The starting design was an antibody Fv modelled against an AsnC/Lrp transcription regulator ligand-binding domain protein from an Actinomycetota bacterium. Its heavy chain (HC) and light chain (LC) both rested on a surface made of two helices and their neighbouring loops. Residues are numbered sequentially along each chain, without an antibody numbering scheme.

Target: MKAYILINAGLGIVSDVLDDLRKIDEIKSANSTIGPYDIIALIESSDLSSLGNTIVQKIQKVPGVSKTLTCMIIE

Starting design: VH: QITLKESGPTLVKPTQTLTLTCTVSGFSLTEYKVHWIRQPPGKALEWLGVIYRRGGKQYNAAFMSRLTITKDNSKNQVVLTMNNMDPVDTATYYCARAALMSETFDYWGQGTLVTVSS VL: DIQMTQSPSSLSASVGDRVTITCKASQDVVNDLAWYQQKPGKAPKLLIYDASTRFTGVPDRFSGSGYGTDFTFTISSLQPEDIATYFCQQALRTPLTFGQGTKLEIK

Modelled complex:
């Protein structure tokens, strides 16, 4: 299953946060964006439990991540 | 051998600007973040701020109007500048390396005591 | 800001005793909690990170546990060289914050 994760980071540190996010195996792509969120990541997991664990235990723990919003992909 | 060492003045007068230099060895400032942390005598550690690998900065809001952190990757140096020093700023000042993908501090400098008095 | 409160503020124990120190966060820090040892006149040394993982070279008599807001640090059998002040630190959100410390003495 796939999701987009919308990520906010501290001002001036988005590139460092992006580098760290890209080291997470479940993240298939991550890009900085212009808009209400700083980064959009595409993640893939085997089930909903694994997806939730990746968000809480990996993505949200990356230094500089302040807020995340999960958008499940339906098509 | 991973080391960090703080250097600079140990005595500063009120209102003066403090400048401390952290010289690192055994790792690259392009690979690791460096933080500044202080400890007033007999009190808890206080986090001051961080400089990231690519030069981004975060400061503790309590100090950010008078605090600047810069670095020179080629010289292995991180510099703390703190304006308008006051006797309450008397503390031991440390630089410390954050572990990769973490905000825990695996290596610290020995610290330098800075006394602010008339 | 996340406040870190340690208990007790000081502790006296004998060599061989089990020592327990607690740390409470004012907000959920998940498992982003570290423990440090600081001897007088010296910089802190990292002992435990991620609440329960020992740092390299740290003796296995040192352990940590907890999740969320309540954390425990344990020395299973106190040694004379363990005389120090111990601090917890939350590593989840800036400003990074430290406990006030627990001074450990040998009877």
């Amino acid at each position: 299953m796939k999701a987009y994760i919308l990520i906010n980071a501290g001002l001036g540190i988005v590139s460092d946060v992006l580098d760290d996010l890209r080291k997470i195996d479940e993240i298939k792509s991550a890009n900085s964006t212009i808009g209400p969120y700083d980064i959009i990541a595409l993640i893939e997991s085997s089930d909903l439990s694994s997806l939730g664990n990746t968000i809480v235990q990996k993505i949200q723990k990356v230094p500089g991540v302040s807020k995340t919003l999960t958008c499940m992909i339906i098509e | 051998q991973i080391t960090l060492k703080e250097s600079g003045p140990t005595l500063v007068k009120p209102t003066q600007t403090l400048t401390l230099t952290c010289t690192v060895s055994g790792f690259s400032l392009t690979e690791y973040k460096v933080h500044w942390i202080r400890q007033p005598p007999g009190k808890a550690l206080e986090w001051l701020g961080v400089i990231y690998r690519r030069g981004g900065k975060q400061y503790n809001a309590a100090f950010m109007s008078r605090l600047t952190i810069t670095k020179d990757n080629s010289k292995n140096q991180v510099v703390l500048t703190m304006n308008n020093m006051d006797p309450v700023d008397t503390a031991t000042y440390y630089c410390a390396r954050a572990a990769l993908m973490s905000e825990t501090f695996d290596y610290w400098g020995q610290g330098t005591l800075v006394t602010v008095s008339s | 800001d996340i406040q870190m409160t340690q208990s007790p503020s000081s502790l006296s124990a004998s060599v061989g005793d089990r020592v327990t120190i607690t740390c409470k966060a004012s907000q959920d820090v998940v498992n982003d909690l570290a423990w440090y040892q600081q001897k007088p006149g010296k910089a802190p040394k990292l002992l435990i990170y991620d609440a329960s993982t020992r740092f390299t070279g740290v003796p296995d008599r040192f352990s940590g546990s907890g999740y969320g807001t309540d954390f425990t640090f344990t020395i299973s059998s106190l040694q004379p060289e363990d005389i120090a002040t111990y601090f917890c630190q939350q590593a989840l959100r800036t400003p990074l914050t430290f406990g006030q410390g627990t001074k450990l003495e040998i009877k």

CDR-H2 faced an acidic stretch of the target, where HC Arg53 formed salt bridges with Asp16 and Asp20, HC Arg54 paired with Asp19, and HC Tyr52 and Gln58 lay against nearby Ile13. CDR-H3 reached target Asp20 and Pro63, while LC Asn31 and Asp32 met target Lys61. All structures and outcomes here were computed, and none was measured in a laboratory. Each step was compared with the parent sequence, meaning the best design up to that point.

## Step 1: HC M101K/LC D32W

HC Met101 in CDR-H3, which rested against target Asp20, became lysine. LC Asp32 in CDR-L1, which formed a salt bridge with target Lys61, became tryptophan. The predicted binding verdict on the pair was strongly unfavorable. The antibody could no longer be placed reliably on the target, and the loss could not be assigned to either substitution alone.

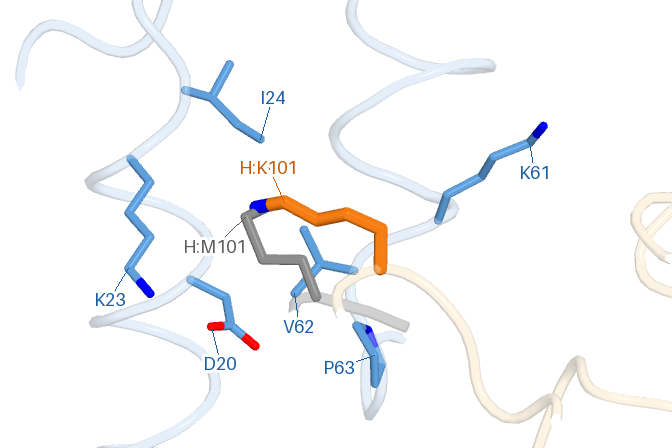
HC M101K, with the old side chain in gray, the new one in orange, and target residues including Asp20, Lys23 and Ile24 in blue. Only one of the repeated predictions is pictured each time, with dashes for its possible hydrogen bonds; the text follows the consensus of the predictions, so the two can differ.

## Step 2: HC S102W

Tryptophan replaced HC Ser102, a CDR-H3 residue that only grazed target Pro63. In predicted binding, the variant fell far short of the parent sequence. No dependable arrangement of the complex emerged, possibly because a large indole ring could not fit where serine had sat.

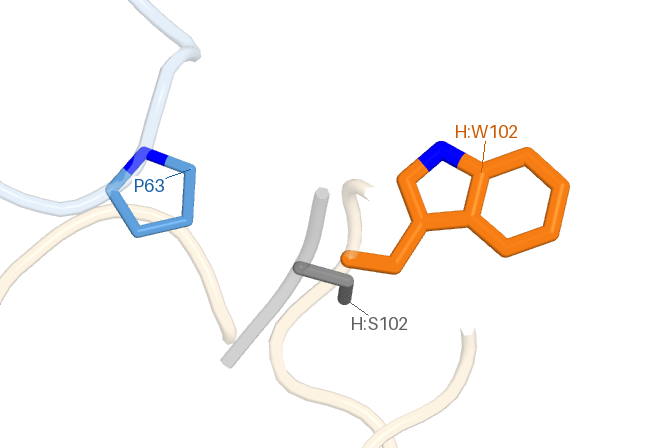
HC S102W beside target Pro63.

## Step 3: HC M101R

HC Met101, the neighbour of target Asp20, was changed to arginine. Against the parent sequence, the computed binding outcome was a large loss, and the new contacts were uncertain. A positive charge might seem a natural partner for Asp20, but target Lys23 and hydrophobic Ile24 also lay nearby. This mixed surface probably suited neutral methionine better, a reading consistent with the lysine variant in step 1.

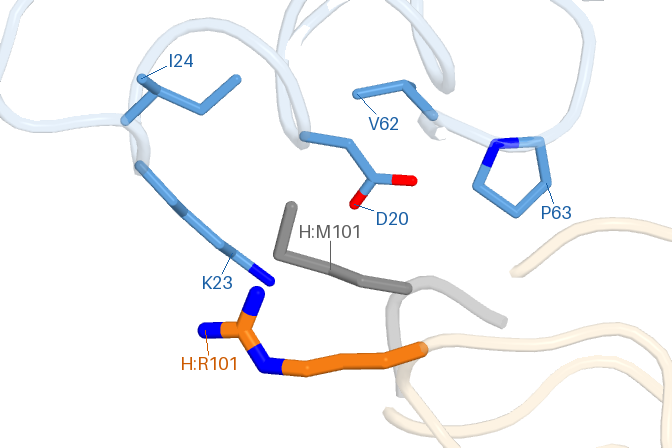
HC M101R with target Asp20, Lys23, Ile24, Val62 and Pro63.

## Step 4: HC Q58A

HC Gln58 in CDR-H2, which leaned on target Ile13, was shortened to alanine. Following this substitution, the complex was predicted to be much less stable, and its geometry was unresolved. Alanine's single methyl group probably lacked the reach to cover Ile13.

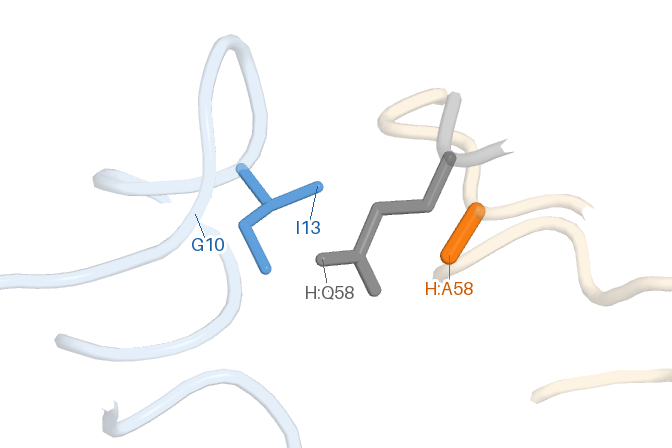
HC Q58A near target Gly10 and Ile13.

## Step 5: HC G56E

HC Gly56 in CDR-H2 brushed target Gly12, Ile13 and Asp16, and was replaced by glutamate. Computationally, this variant bound far less favorably than the parent sequence. There was no trustworthy placement to inspect, but glutamate may have crowded a close approach while bringing a negative charge toward Asp16.

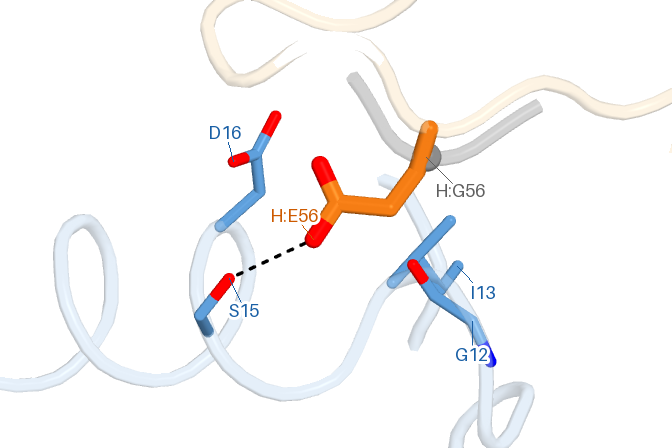
HC G56E with target Gly12, Ile13, Ser15 and Asp16.

## Step 6: LC L92N

LC Leu92 in CDR-L3, in marginal contact with target Gln60, became asparagine. The substitution yielded what was predicted to be a looser binder, with no well-defined position on the target. So faint an original contact did not explain the loss.

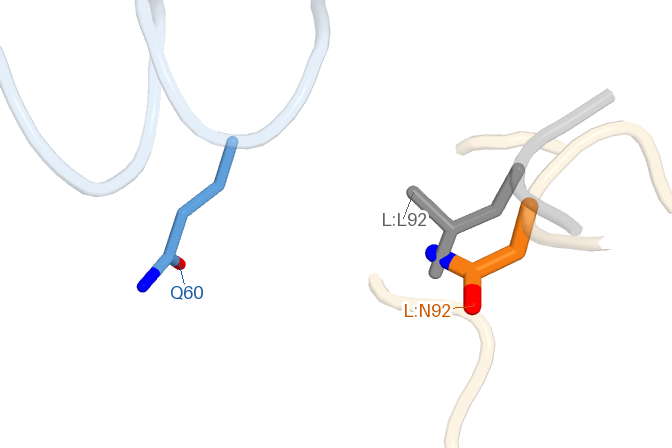
LC L92N beside target Gln60.

## Step 7: LC N31H/D32G

Two CDR-L1 partners of target Lys61 changed together: hydrogen-bonding LC Asn31 became histidine, and salt-bridging LC Asp32 became glycine. For this pair, the modelled binding verdict was unfavorable, and the new contacts could not be read with confidence. A disturbed hold on Lys61 or a more flexible loop could have been responsible, but the two substitutions were not separated here.

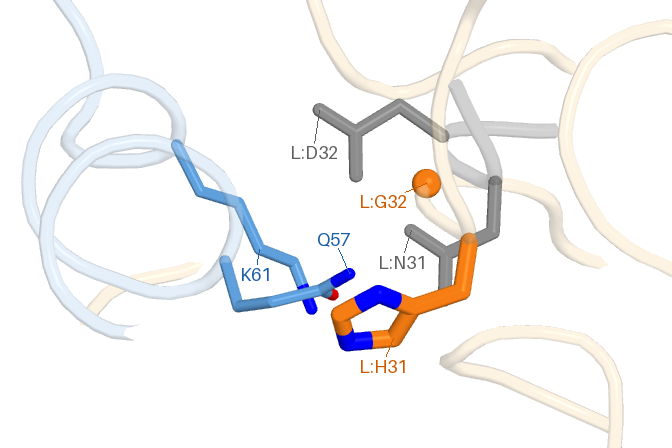
LC N31H/D32G with target Gln57 and Lys61.

## Step 8: LC D32N

LC Asp32, the charged partner of target Lys61, was exchanged for asparagine, which is similar in shape but neutral. The variant's predicted binding roughly paralleled that of the parent sequence, so the starting design remained the parent. Asparagine still lay against Lys61 without the salt bridge, suggesting that this charge pair contributed little. Surface salt bridges often gain barely enough to repay the cost of shedding water.

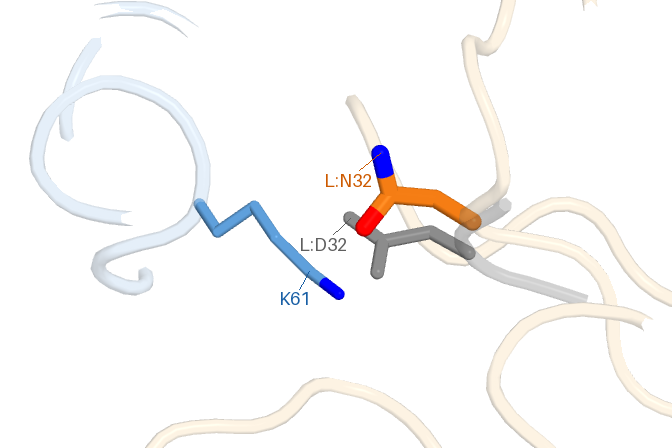
LC D32N beside target Lys61.

## Step 9: HC G56P/K57S

In CDR-H2, HC Gly56 became proline and HC Lys57 became serine. The glycine had skimmed target Gly12, Ile13 and Asp16, and the lysine target Leu11 and Ile13. Relative to the parent sequence, the expected binding outcome was a loss, with no reliable bound structure. Proline restricts the backbone and lacks an amide hydrogen, so this result, like step 5, may reflect a need for glycine. A contribution from K57S could not be excluded.

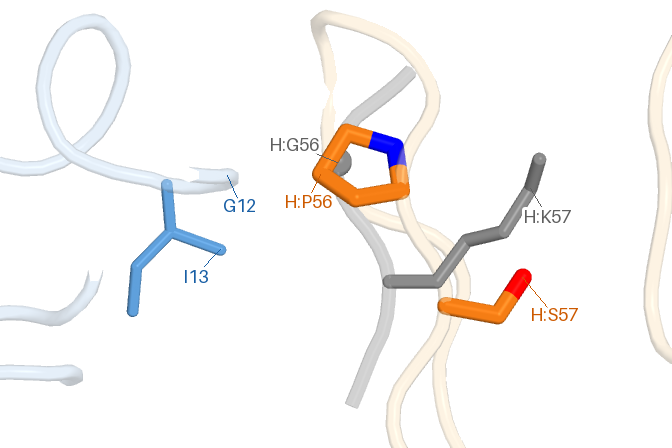
HC G56P/K57S near target Gly12 and Ile13.

## Step 10: HC E103Y/LC D32Y

Tyrosines replaced HC Glu103, which sat against target Pro63 from CDR-H3, and LC Asp32, which paired with target Lys61. Afterward, the modelled complex was about as stable as before, and the parent sequence was retained.

HC Tyr103 kept the Pro63 contact and hydrogen-bonded to the target backbone at Gly64. LC Tyr32 lay along Lys61 and bonded to the target backbone at Val56 and Lys61. Some heavy-chain packing was also gained, but HC Arg53 lost its salt bridge to target Asp16, and LC Asn31 and Tyr67 lost their hydrogen bonds to target Lys61 and Gln57, respectively. The gains and losses may have cancelled.

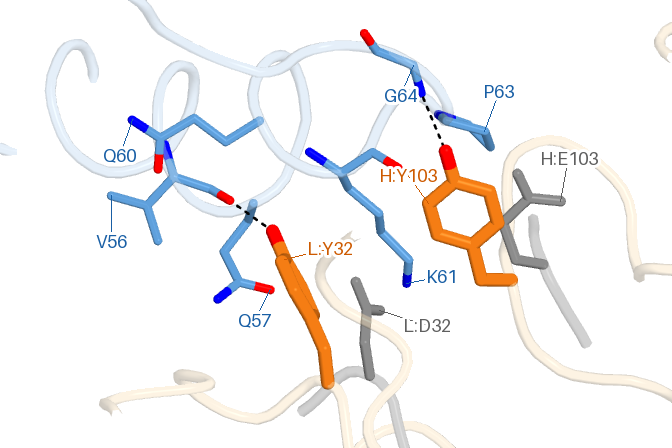
HC E103Y/LC D32Y with target residues including Val56, Lys61, Pro63 and Gly64.

## Step 11: HC E103N

HC Glu103, resting on target Pro63, was changed to asparagine. Computationally, this variant bound far more favorably than the parent sequence, and it became the new parent.

Asparagine kept the Pro63 contact, while the salt bridge between LC Asp32 and target Lys61 disappeared, so the contacts alone did not explain the gain. One possibility is that a compact, neutral amide was cheaper to bury against proline than a carboxylate. Tyrosine had also removed the charge in step 10, but it was bulkier and came with a second substitution.

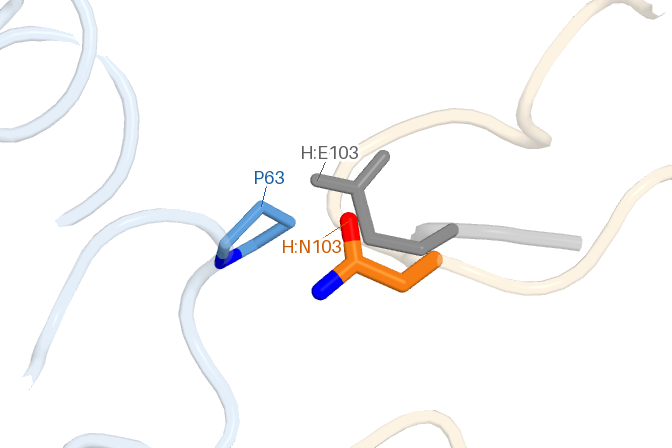
HC E103N beside target Pro63.

## Step 12: HC Y52Q

HC Tyr52 in CDR-H2, which covered target Ile13 and Asp16, became glutamine. This yielded a much looser binder in the prediction. Glutamine touched the same two residues, but a narrow, flexible side chain probably could not replace the broad, rigid face of an aromatic ring.

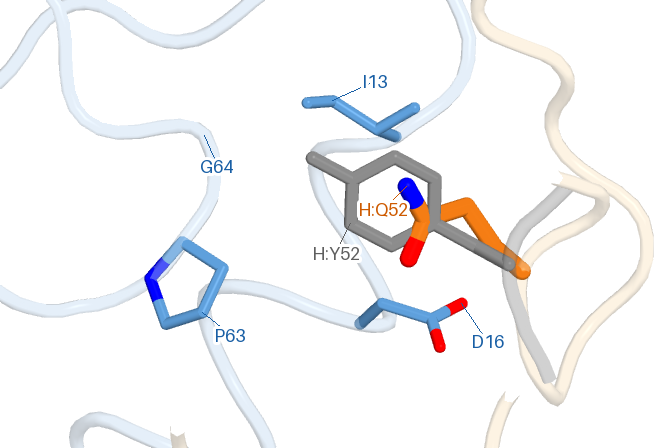
HC Y52Q with target Ile13, Asp16, Pro63 and Gly64.

## Step 13: HC R53P/LC L33V

HC Arg53 in CDR-H2 became proline, and LC Leu33 in CDR-L1 became valine. The arginine had formed hydrogen bonds with target Asp16 and salt bridges with Asp16 and Asp20, while lying close to positively charged target Lys23. The leucine had no consistent target contact. The predicted binding verdict was favorable, and both substitutions were carried forward.

HC Pro53 only grazed Asp16, and LC Val33 still had no regular contact. However, the backbone of HC Gly56 gained a hydrogen bond to Asp16, and HC Arg54 settled against target Asp19. Proline may have shaped the loop helpfully and relieved repulsion from Lys23, although neither substitution was tested alone.

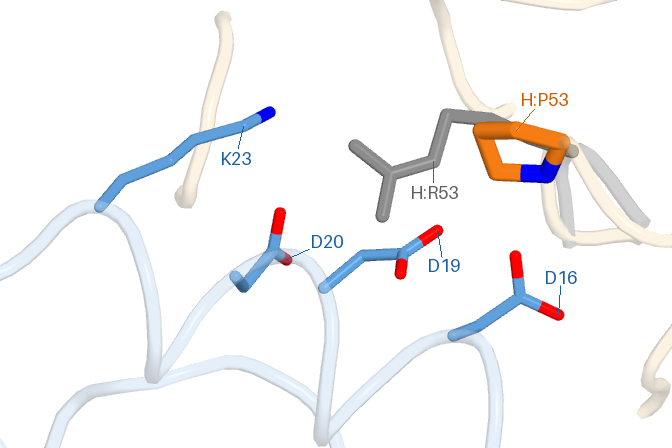
HC R53P with target Asp16, Asp19, Asp20 and Lys23.

## Step 14: HC Q58L

Leucine replaced HC Gln58 beside target Ile13. The variant underperformed the parent sequence in modelled binding. Leucine maintained the Ile13 contact, and HC Tyr52 gained a hydrogen bond to the backbone of target Pro63, so the contacts offered no clear cause. Together with step 4, the result suggested that glutamine's length or polar tip mattered.

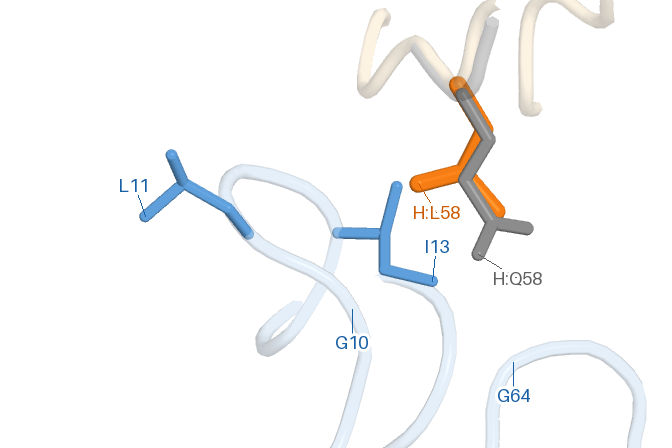
HC Q58L with target Gly10, Leu11, Ile13 and Gly64.

## Step 15: LC D32A

LC Asp32, which now touched target Lys61 without a salt bridge, was trimmed to alanine. The computed binding outcome was essentially a wash, and the parent sequence stayed. Alanine scarcely reached Lys61, supporting the inference from step 8 that the aspartate contributed little.

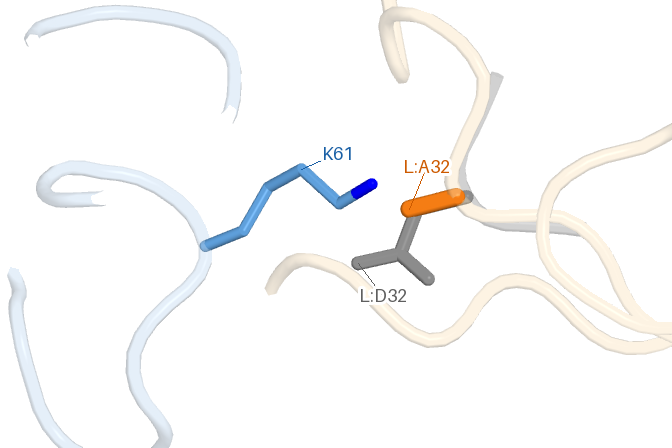
LC D32A beside target Lys61.

## Step 16: LC V30I

LC Val30 in CDR-L1, which rested on target Val56, became isoleucine. Following this substitution, the complex was predicted to be more stable, and the variant became the parent sequence. Isoleucine kept the Val56 contact and also reached target Lys61. Its extra carbon probably extended the packing onto the hydrocarbon part of the lysine side chain.

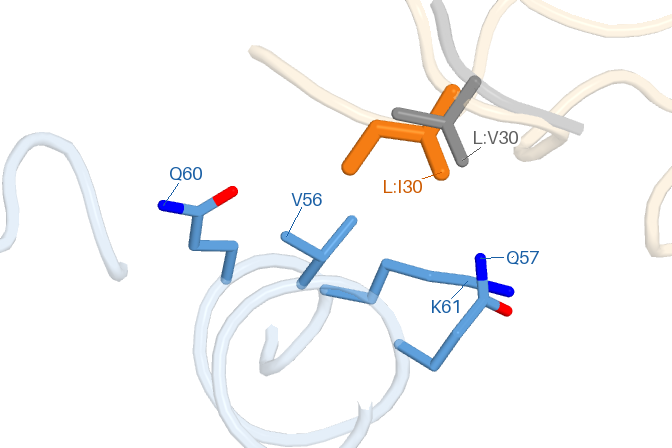
LC V30I with target Val56, Gln57, Gln60 and Lys61.

The best design overall carried HC R53P/E103N and LC V30I/L33V. It was predicted to bind far better than the start, with a confidently modelled interface.

Final design: VH: QITLKESGPTLVKPTQTLTLTCTVSGFSLTEYKVHWIRQPPGKALEWLGVIYPRGGKQYNAAFMSRLTITKDNSKNQVVLTMNNMDPVDTATYYCARAALMSNTFDYWGQGTLVTVSS VL: DIQMTQSPSSLSASVGDRVTITCKASQDVINDVAWYQQKPGKAPKLLIYDASTRFTGVPDRFSGSGYGTDFTFTISSLQPEDIATYFCQQALRTPLTFGQGTKLEIK

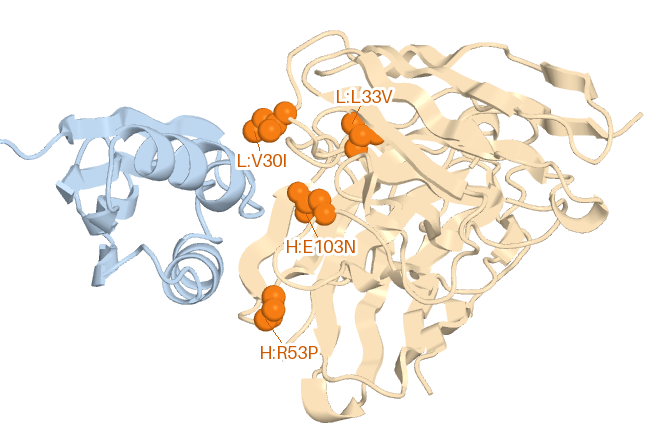
The final complex, with the target in pale blue, the binder in pale orange, and side chains that differ from the start as orange spheres.

Along the target's surface from Ile13 to Asp19, the predictions favored a closely fitting CDR-H2: an aromatic ring at HC 52, glycine at HC 56 and glutamine at HC 58. HC Arg54, which was never varied, supplied the salt bridge to Asp19. Proline at HC 53 was favored together with valine at LC 33. In CDR-H3, the preference was for uncharged side chains, with methionine at HC 101 against target Asp20, Lys23 and Ile24, small serine at HC 102, and asparagine at HC 103 against target Pro63.

Around target Val56 and Lys61, the predictions favored hydrophobic packing from LC Ile30 and Leu92. LC Asn31 and Asp50 provided polar partners for the lysine, while LC 32 tolerated asparagine or alanine. They argued against a positive charge at HC 101, bulk at HC 102, a polar amide at LC 92, and the tested replacements of HC Tyr52, Gly56 and Gln58.